How a nanobody's loops meet a DUF4325 domain-containing protein from Bacteroidales

The most distinctive residue of this site is a phenylalanine, the only aromatic side chain in it. It lies on a short, mostly greasy strand with lysines close by at either end, and a helix runs alongside. The binder, a nanobody, therefore faces three kinds of surface: hydrophobic side chains, positive charge and strand backbone. All structures here were modelled, and each effect was judged by comparing how a structure prediction model scored the interfaces; nothing was measured, and whether any design really binds is unknown. Numbering simply runs along each chain as shown.

The target, a DUF4325 domain-containing protein: MKQVVLNNILTAKSYPEAGTEFGMILQNAIEDKDTVQIDMLGVEAIPTMFMTTSLGYIMSKYGVDSLKKTMIFKNITKVQIERIGKYINDYAEVYNIK
The starting nanobody: QVQLQQSGGGLVQAGGSLRLSCAASGRTFSKLAMGWFRQAPGKEREFVGGISSGGDTTTYADSVRGRFTISRDDAKATVYLQMNSLKPEDTAVYYCATNEYGLNLLTSEQVTIWGQGTQVTVSS

The two are predicted to dock like this:
């Protein structure tokens, strides 16, 4: 199981670049048939641009189920899980991803 | 809308075993990750373990690792918690759980749908 402190990625660079870095971590885990524990400690906002270049990228390349299987969140709030869940559903609907 | 119906549980002596079952209603069980939580008297509800959609990934709280096993049967829309080597400290109400987004569970904040709860009592 791979581990990520998301706020370290989010605060180190621009949101598109942070999303690309996180997307590569998710991609590597999927290809290794592994999971990523994502620590949400300190995360205040989850910008749409970050989600598009990470979660959106993964869904477009590997599908929705692969994304969901790979992610294990830690220290996540109810509001954050709802935002992420809604983003995934909306993205999958807009682009007809299964 | 998914509804969760639990069964199993009861009274068992320390060192014994129990299997809990949680049946889901609805057509989307195979897309759901499932989890088990427990709440002892006077304590907060705590994570016991989780299983991803498809069953490829299982996670366990340190206190139950090696003693409890989560499994799923998608044809029966049912998740199981096999509890072995039970201790009095395992005495609690056990809850199965899921979220409508199909995301893996690790904390109660991620749960949107709870089962009704099943009492497990382990006597010394």
């Amino acid at each position: 199981m791979k581990q990520v402190v998301l706020n370290n990625i989010l605060t180190a660079k621009s949101y598109p670049e942070a999303g690309t870095e996180f997307g590569m971590i998710l991609q590597n885990a999927i290809e290794d048939k592994d999971t990523v524990q994502i620590d949400m400690l300190g995360v205040e906002a989850i910008p749409t641009m970050f989600m598009t270049t990470s979660l959106g990228y993964i869904m477009s390349k590997y599908g929705v189920d692969s994304l969901k299987k790979t992610m294990i969140f830690k220290n996540i709030t109810k509001v954050q899980i709802e935002r992420i869940g809604k983003y995934i559903n909306d993205y999958a609907e807009v682009y007809n991803i299964k | 809308q998914v509804q969760l119906q639990q069964s199993g549980g009861g009274l068992v002596q320390a060192g014994g075993s129990l299997r809990l079952s949680c049946a889901a209603s609805g057509r989307t069980f195979s897309k759901l990750a499932m989890g088990w939580f427990r709440q002892a008297p006077g304590k907060e509800r705590e994570f016991v373990g989780g299983i991803s959609s498809g069953g490829d990934t299982t996670t366990y709280a340190d206190s139950v690792r090696g003693r409890f096993t989560i499994s799923r049967d998608d044809a029966k829309a049912t998740v199981y918690l096999q509890m072995n080597s039970l201790k009095p400290e395992d005495t609690a109400v056990y809850y199965c759980a899921t979220n409508e987004y199909g995301l893996n569970l690790l904390t109660s904040e991620q749960v949107t749908i709870w089962g009704q709860g099943t009492q497990v009592t382990v006597s010394s």

The phenylalanine is F73, in the strand M71 to K74. In the starting model, the binder's long CDR3 loop did most of the work. Y101 made a backbone hydrogen bond to target K68 and lay against E82 and G85. L103 covered K68 and I81, the N104 side chain hydrogen-bonded to the backbone of K68, K69 and M71, L106 sat on I72 and K74, and Q110 rested on I76 and I81. From CDR2, T57 touched T35, and from CDR1, K31 paired with D65. Each step below was compared with the working design, the best one so far.

The first step examined Y101E+G102R, two neighbours in CDR3. Predicted binding was greatly diminished, and the working design stayed as it was. Y101 had contacted K68, E82 and G85, while G102 had only grazed K68. With both mutations the model could not place either residue reliably. One plausible reason is that E101 brought a negative charge towards E82, but the two changes were not separated.

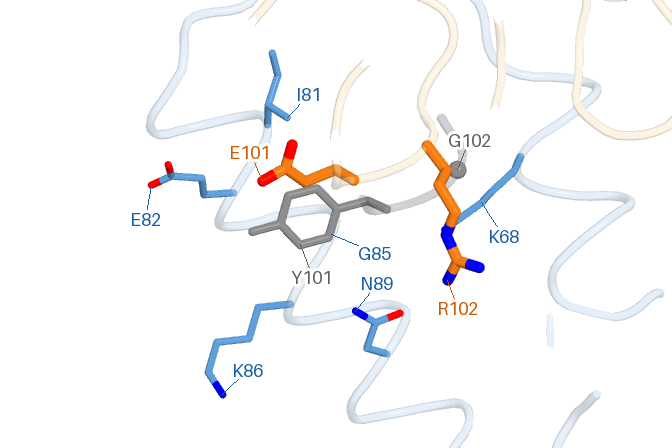
Y101E+G102R near target residues K68, E82 and G85, with the old side chains in gray, the new ones in orange and the target's residues in blue. Only one of the repeated predictions is pictured each time, with dashes for its possible hydrogen bonds; the description keeps to bonds found in a majority of the models.

Next came L106F+T107V, further along CDR3. Relative to the working design, predicted binding deteriorated sharply, so neither mutation was kept. L106 had covered I72 and K74; F106 kept only I72. T107 had lightly met I76, and V107 held no lasting contact. N104 also lost its packing against I72. These small losses do not fully explain so large a drop.

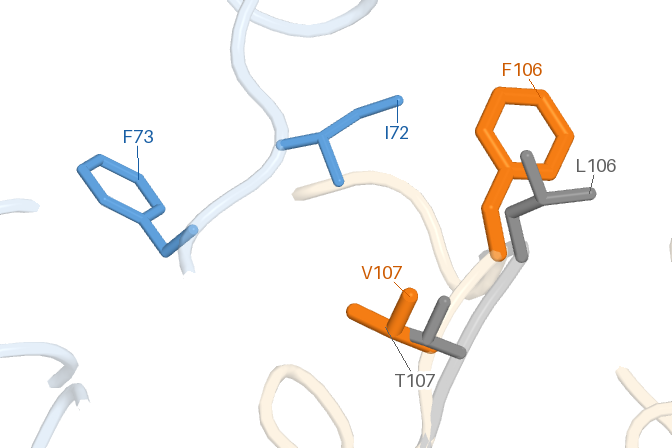
L106F+T107V near target residues I72 and F73, with the old binder laid onto the new pose.

The following step paired T57D in CDR2 with L106N in CDR3. The mutations were expected to leave the strength of the complex about unchanged, and the working design was retained. D57 kept only a light touch on T35. N106 gave up the contacts with I72 and K74, but its side chain gained a hydrogen bond to the backbone of F73. N104 again lost its packing on I72. A polar contact may have made up for the lost greasy ones.

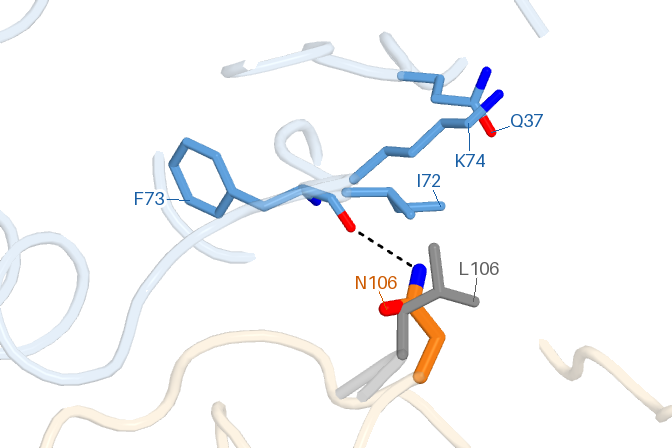
L106N near target residues Q37, I72, F73 and K74.

The same two positions were then changed as T57F+L106E. Binding was predicted to be enhanced, and this pair became the working design. F57 spread over K33, D34, T35 and K69, far more than T57 had reached. E106 kept the contact with I72 but not the one with K74, and nearby D56 now lay against K69. Since both mutations arrived together, the gain could not be assigned to either.

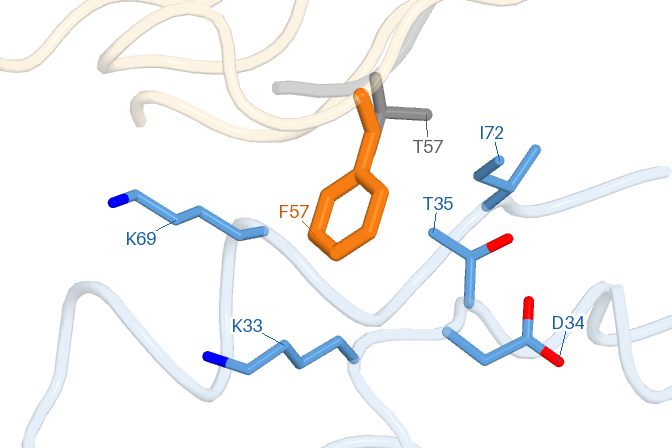
T57F+L106E near target residues K33, D34, T35, K69 and I72, with the close-up centred on T57F.

E106R was then tried alone, reversing the charge at that position. Relative to the working design, predicted binding deteriorated sharply, and E106 was kept. R106 still rested on I72, but the whole pose shifted. Y101 gained contacts with K86 and N89, and G102 a backbone hydrogen bond to K68, while the salt bridges from K31 to D65 and from D56 to K69 disappeared. A likely reason is that a positive side chain suits this lysine-rich surface poorly.

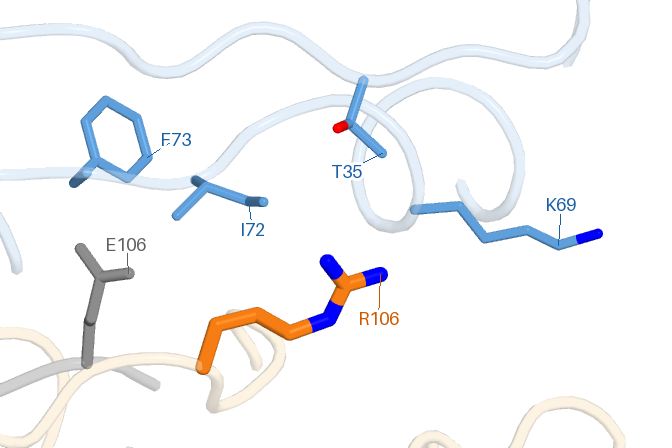
E106R near target residues T35, K69, I72 and F73.

G54S+Q110G changed one residue in CDR2 and one near the end of CDR3. The pair was expected to strengthen the complex, and it was carried forward. S54 added only a faint contact with K69. Q110 had rested on I76 and I81; G110 instead formed a backbone-to-backbone hydrogen bond with I76. N104 gained a similar bond with F73, L103 reached F73 and L105 reached I81, although the K31 salt bridge was lost. The extra backbone pairing may have helped, but the two mutations were not tested apart.

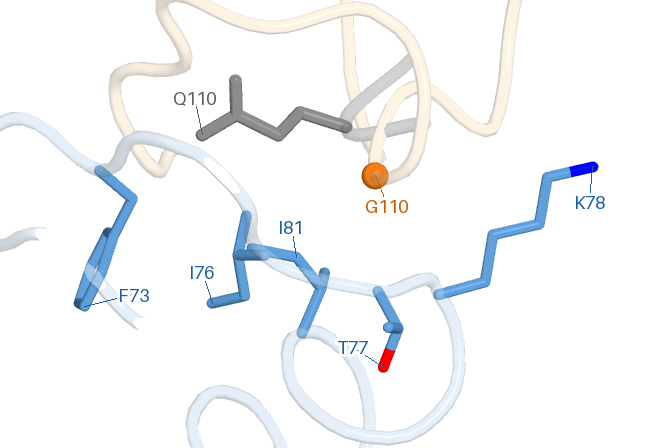
Q110G near target residues F73, I76, T77, K78 and I81.

V111F, beside that glycine, was examined next. Binding was predicted to be greatly diminished, and V111 stayed. V111 had only skimmed K78, and F111 found no stable partner. The damage appeared in its neighbours: T107 lost its contacts with N75, including a hydrogen bond, and G110 lost its backbone bond with I76. The bulkier ring probably disturbed this stretch of the loop.

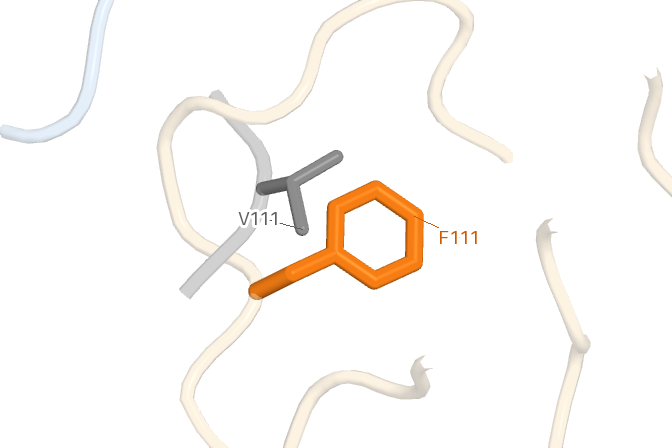
V111F, with no target residue close enough to be drawn.

N104G+V111P came next. Relative to the working design, predicted binding deteriorated severely, and both original residues were kept. The N104 side chain had hydrogen-bonded to the backbone of K68 and M71 and lain against I72, while its backbone paired with F73. The model gave no dependable placement for either new residue. Glycine has no side chain to make those hydrogen bonds, which may explain part of the loss, though V111P could also have contributed.

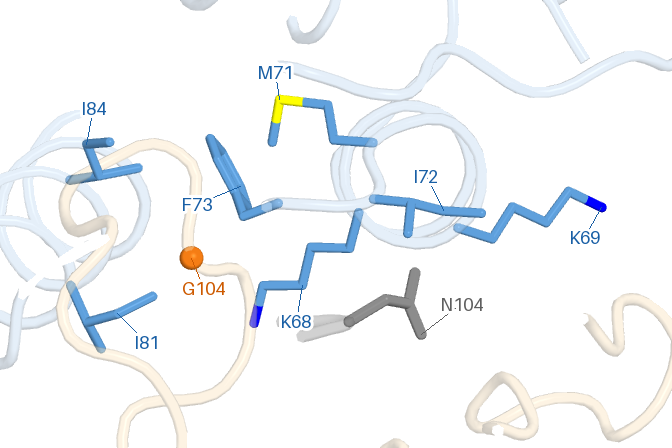
N104G near target residues K68, M71, I72 and F73, with the variant laid onto the earlier design's pose.

In the next step, Y101F+G110F put phenylalanine at two CDR3 positions. The pair was expected to weaken the complex severely, and it was dropped. Y101 had bonded to K68 through its backbone and covered I81, E82 and G85; G110 had paired with the backbone of I76. Neither replacement could be positioned with any certainty. The large side chain at 110 may have been hard to fit where glycine had been, but the step cannot separate the two effects.

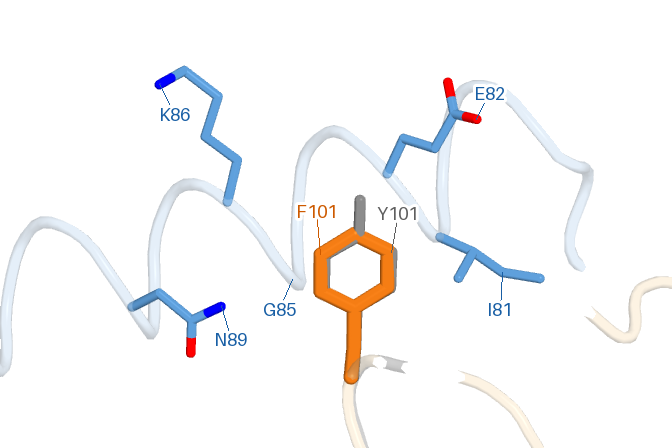
Y101F near target residues I81, E82, G85, K86 and N89.

D56W tested the CDR2 residue facing K69. Binding was predicted to be greatly diminished, and D56 was kept. The aspartate had formed a salt bridge with K69, whereas W56 only brushed that lysine. Tryptophan carries no charge, so loss of the salt bridge is the likely reason.

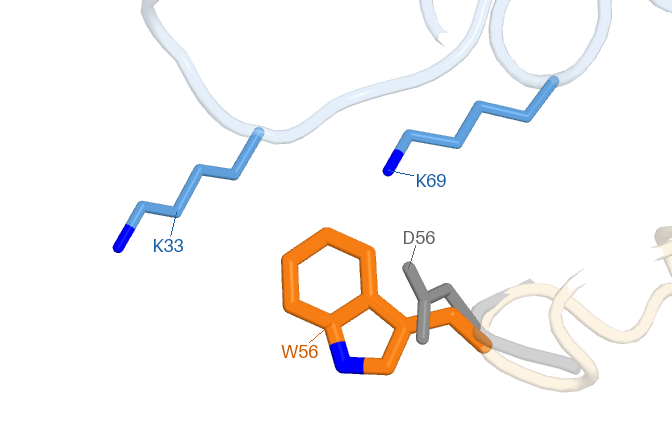
D56W near target residues K33 and K69.

D56W then returned together with a second tryptophan, as D56W+F57W. Relative to the working design, predicted binding deteriorated, and both mutations were discarded. W56 had no lasting contact at all, while W57 covered the same K33, D34, T35 and K69 as F57 had. With the contacts at 57 maintained, the missing salt bridge from D56 is again the likeliest cause.

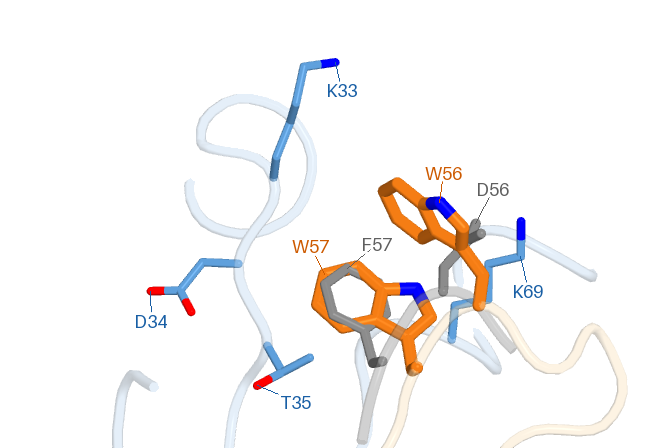
D56W+F57W near target residues K33, D34, T35 and K69.

L103F+L105V altered two greasy residues in the middle of CDR3. The pair was expected to weaken the complex, and the leucines stayed. L103 had touched F73 and I81; F103 reached those and also K68, M71, I84, G85 and I88. L105 had rested on I81, and V105 made only light contacts with F73, I76 and I81. More contacts did not bring a better prediction here, and the contacts alone do not show why.

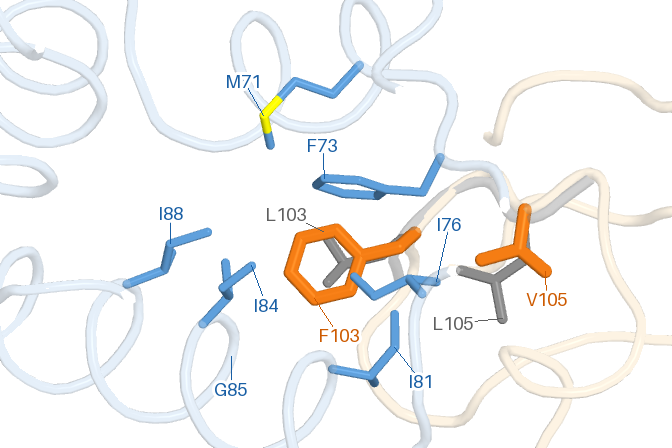
L103F+L105V near target residues M71, F73, I76, I81, I84, G85 and I88.

L103H+N104G changed adjacent residues. Binding was predicted to be greatly diminished, and neither mutation was kept. L103 had covered F73 and I81, and N104 had held the strand backbone as before. The model could not settle either new residue. Histidine is more polar than leucine and glycine lacks the asparagine's side chain, so both changes may have cost something.

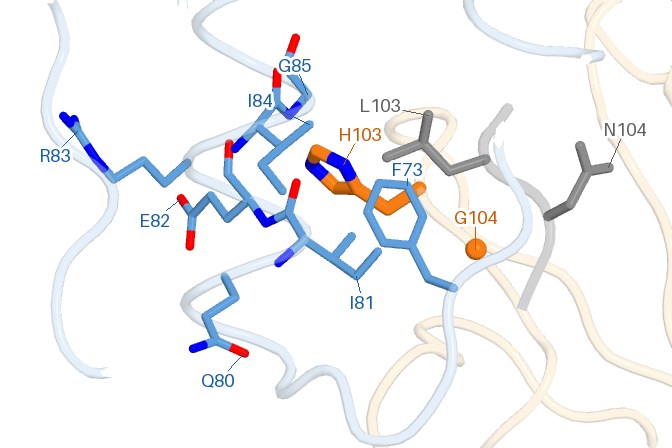
L103H+N104G near target residues F73, I81, E82, I84 and G85, with the variant laid onto the earlier design's pose.

F57T put a small polar residue back at position 57. Relative to the working design, predicted binding improved, and F57T was carried forward. F57 had covered K33, D34, T35 and K69; T57 gave up that broad contact, but its side chain hydrogen-bonded to the backbone of K69. Elsewhere, S52 came to rest on K69, Y101 on K86 and E109 on N75. One polar bond and a better fit nearby may have outweighed the lost ring.

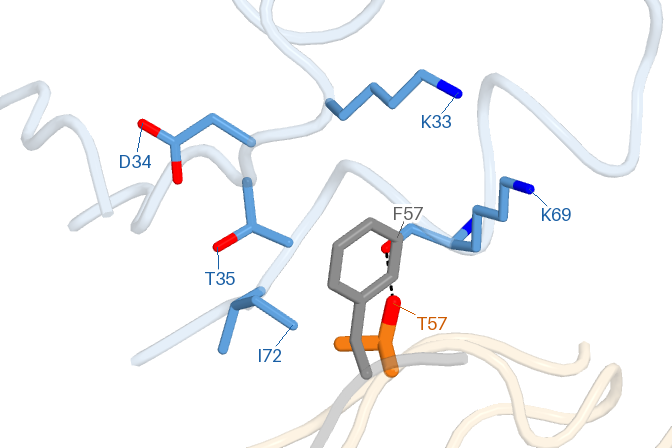
F57T near target residues K33, D34, T35, K69 and I72.

Y101F appeared again, now as Y101F+G110N. The pair was expected to weaken the complex severely, and it was rejected. F101 kept its backbone bond to K68 and most of its neighbours, losing only I81. The N110 side chain bonded to the backbone of M71 and F73, in place of G110's pairing with I76. The pose shifted, all the CDR2 contacts with K69 from S52, D56 and T57 were lost, and E100 came near the like-charged E82. Those losses probably outweighed the new bonds.

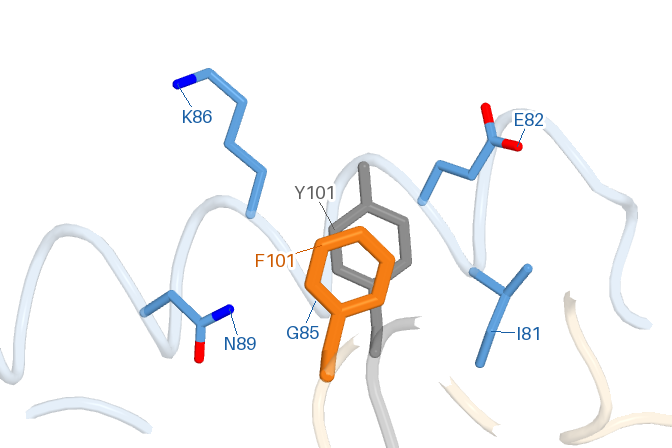
Y101F near target residues I81, E82, G85, K86 and N89.

The last step tested L103Y by itself. Binding was predicted to be greatly diminished, and L103 remained. The leucine had covered F73, I81 and I84. Y103 touched K68, M71, F73, I81, G85 and I88, yet S52 lost K69, Y101 lost K86 and E109 lost N75. The larger side chain may have gained its own contacts at the expense of its neighbours'.

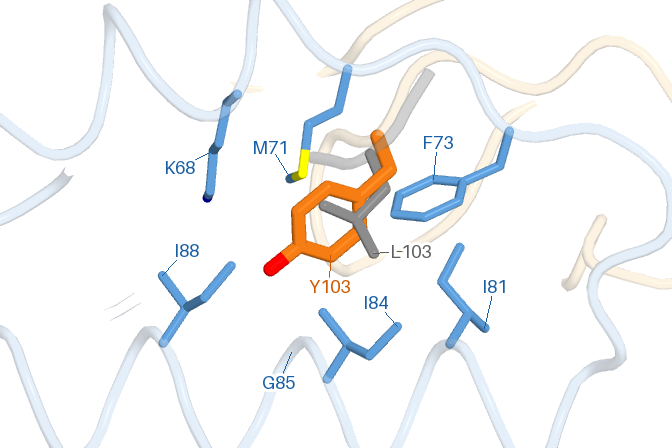
L103Y near target residues K68, M71, F73, I81, I84, G85 and I88.

The best design overall was therefore the one reached with F57T. It differs from the start by G54S, L106E and Q110G, with threonine at 57 as at the beginning, and its predicted binding is far better than the start's.

The final nanobody: QVQLQQSGGGLVQAGGSLRLSCAASGRTFSKLAMGWFRQAPGKEREFVGGISSSGDTTTYADSVRGRFTISRDDAKATVYLQMNSLKPEDTAVYYCATNEYGLNLETSEGVTIWGQGTQVTVSS

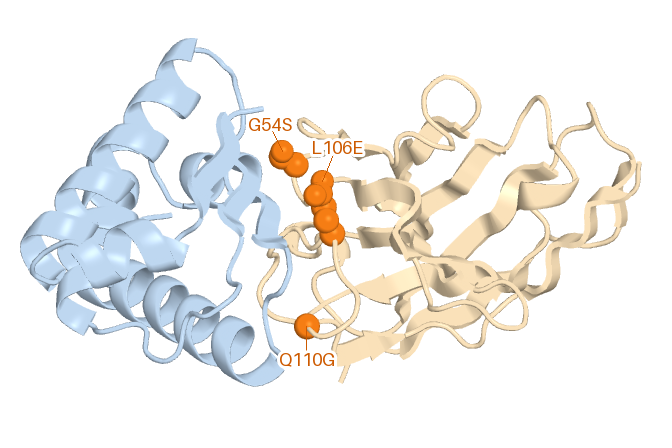
The whole final complex, with the target in pale blue, the binder in pale orange and the side chains that differ from the start as orange spheres.

In this final model, the binder meets the strand largely through polar and backbone bonds. The N104 side chain holds the backbone of K68 and M71, and N104, E106 and G110 pair through their own backbones with F73 and I76. The predictions favor keeping asparagine at 104, although glycine was only tried there alongside other mutations. At 106 they favor glutamate, which also hydrogen-bonds to Q37 in the final model. Arginine, tested alone, was much worse, so positive charge is best avoided there. Glycine seems to suit 110, but every change at that position came with another.

Against the hydrophobic patch of F73, I81 and I84, the predictions favor leucine at 103. Phenylalanine, histidine and tyrosine all did worse, and tyrosine did so alone, even with more contacts of its own. Tyrosine at 101 looks worth keeping, though its replacements were never tested singly. Valine at 111 should not become phenylalanine, even though it makes little contact itself.

Around K69, the predictions favor an acid at 56 for the salt bridge, and tryptophan there is to be avoided. Beside it, a small polar threonine at 57 was preferred over phenylalanine once the rest of the loop had changed. The broader lesson is to match the lysines with negative charge, give the strand backbone polar partners, and not to count on a larger side chain just because it touches more of the target.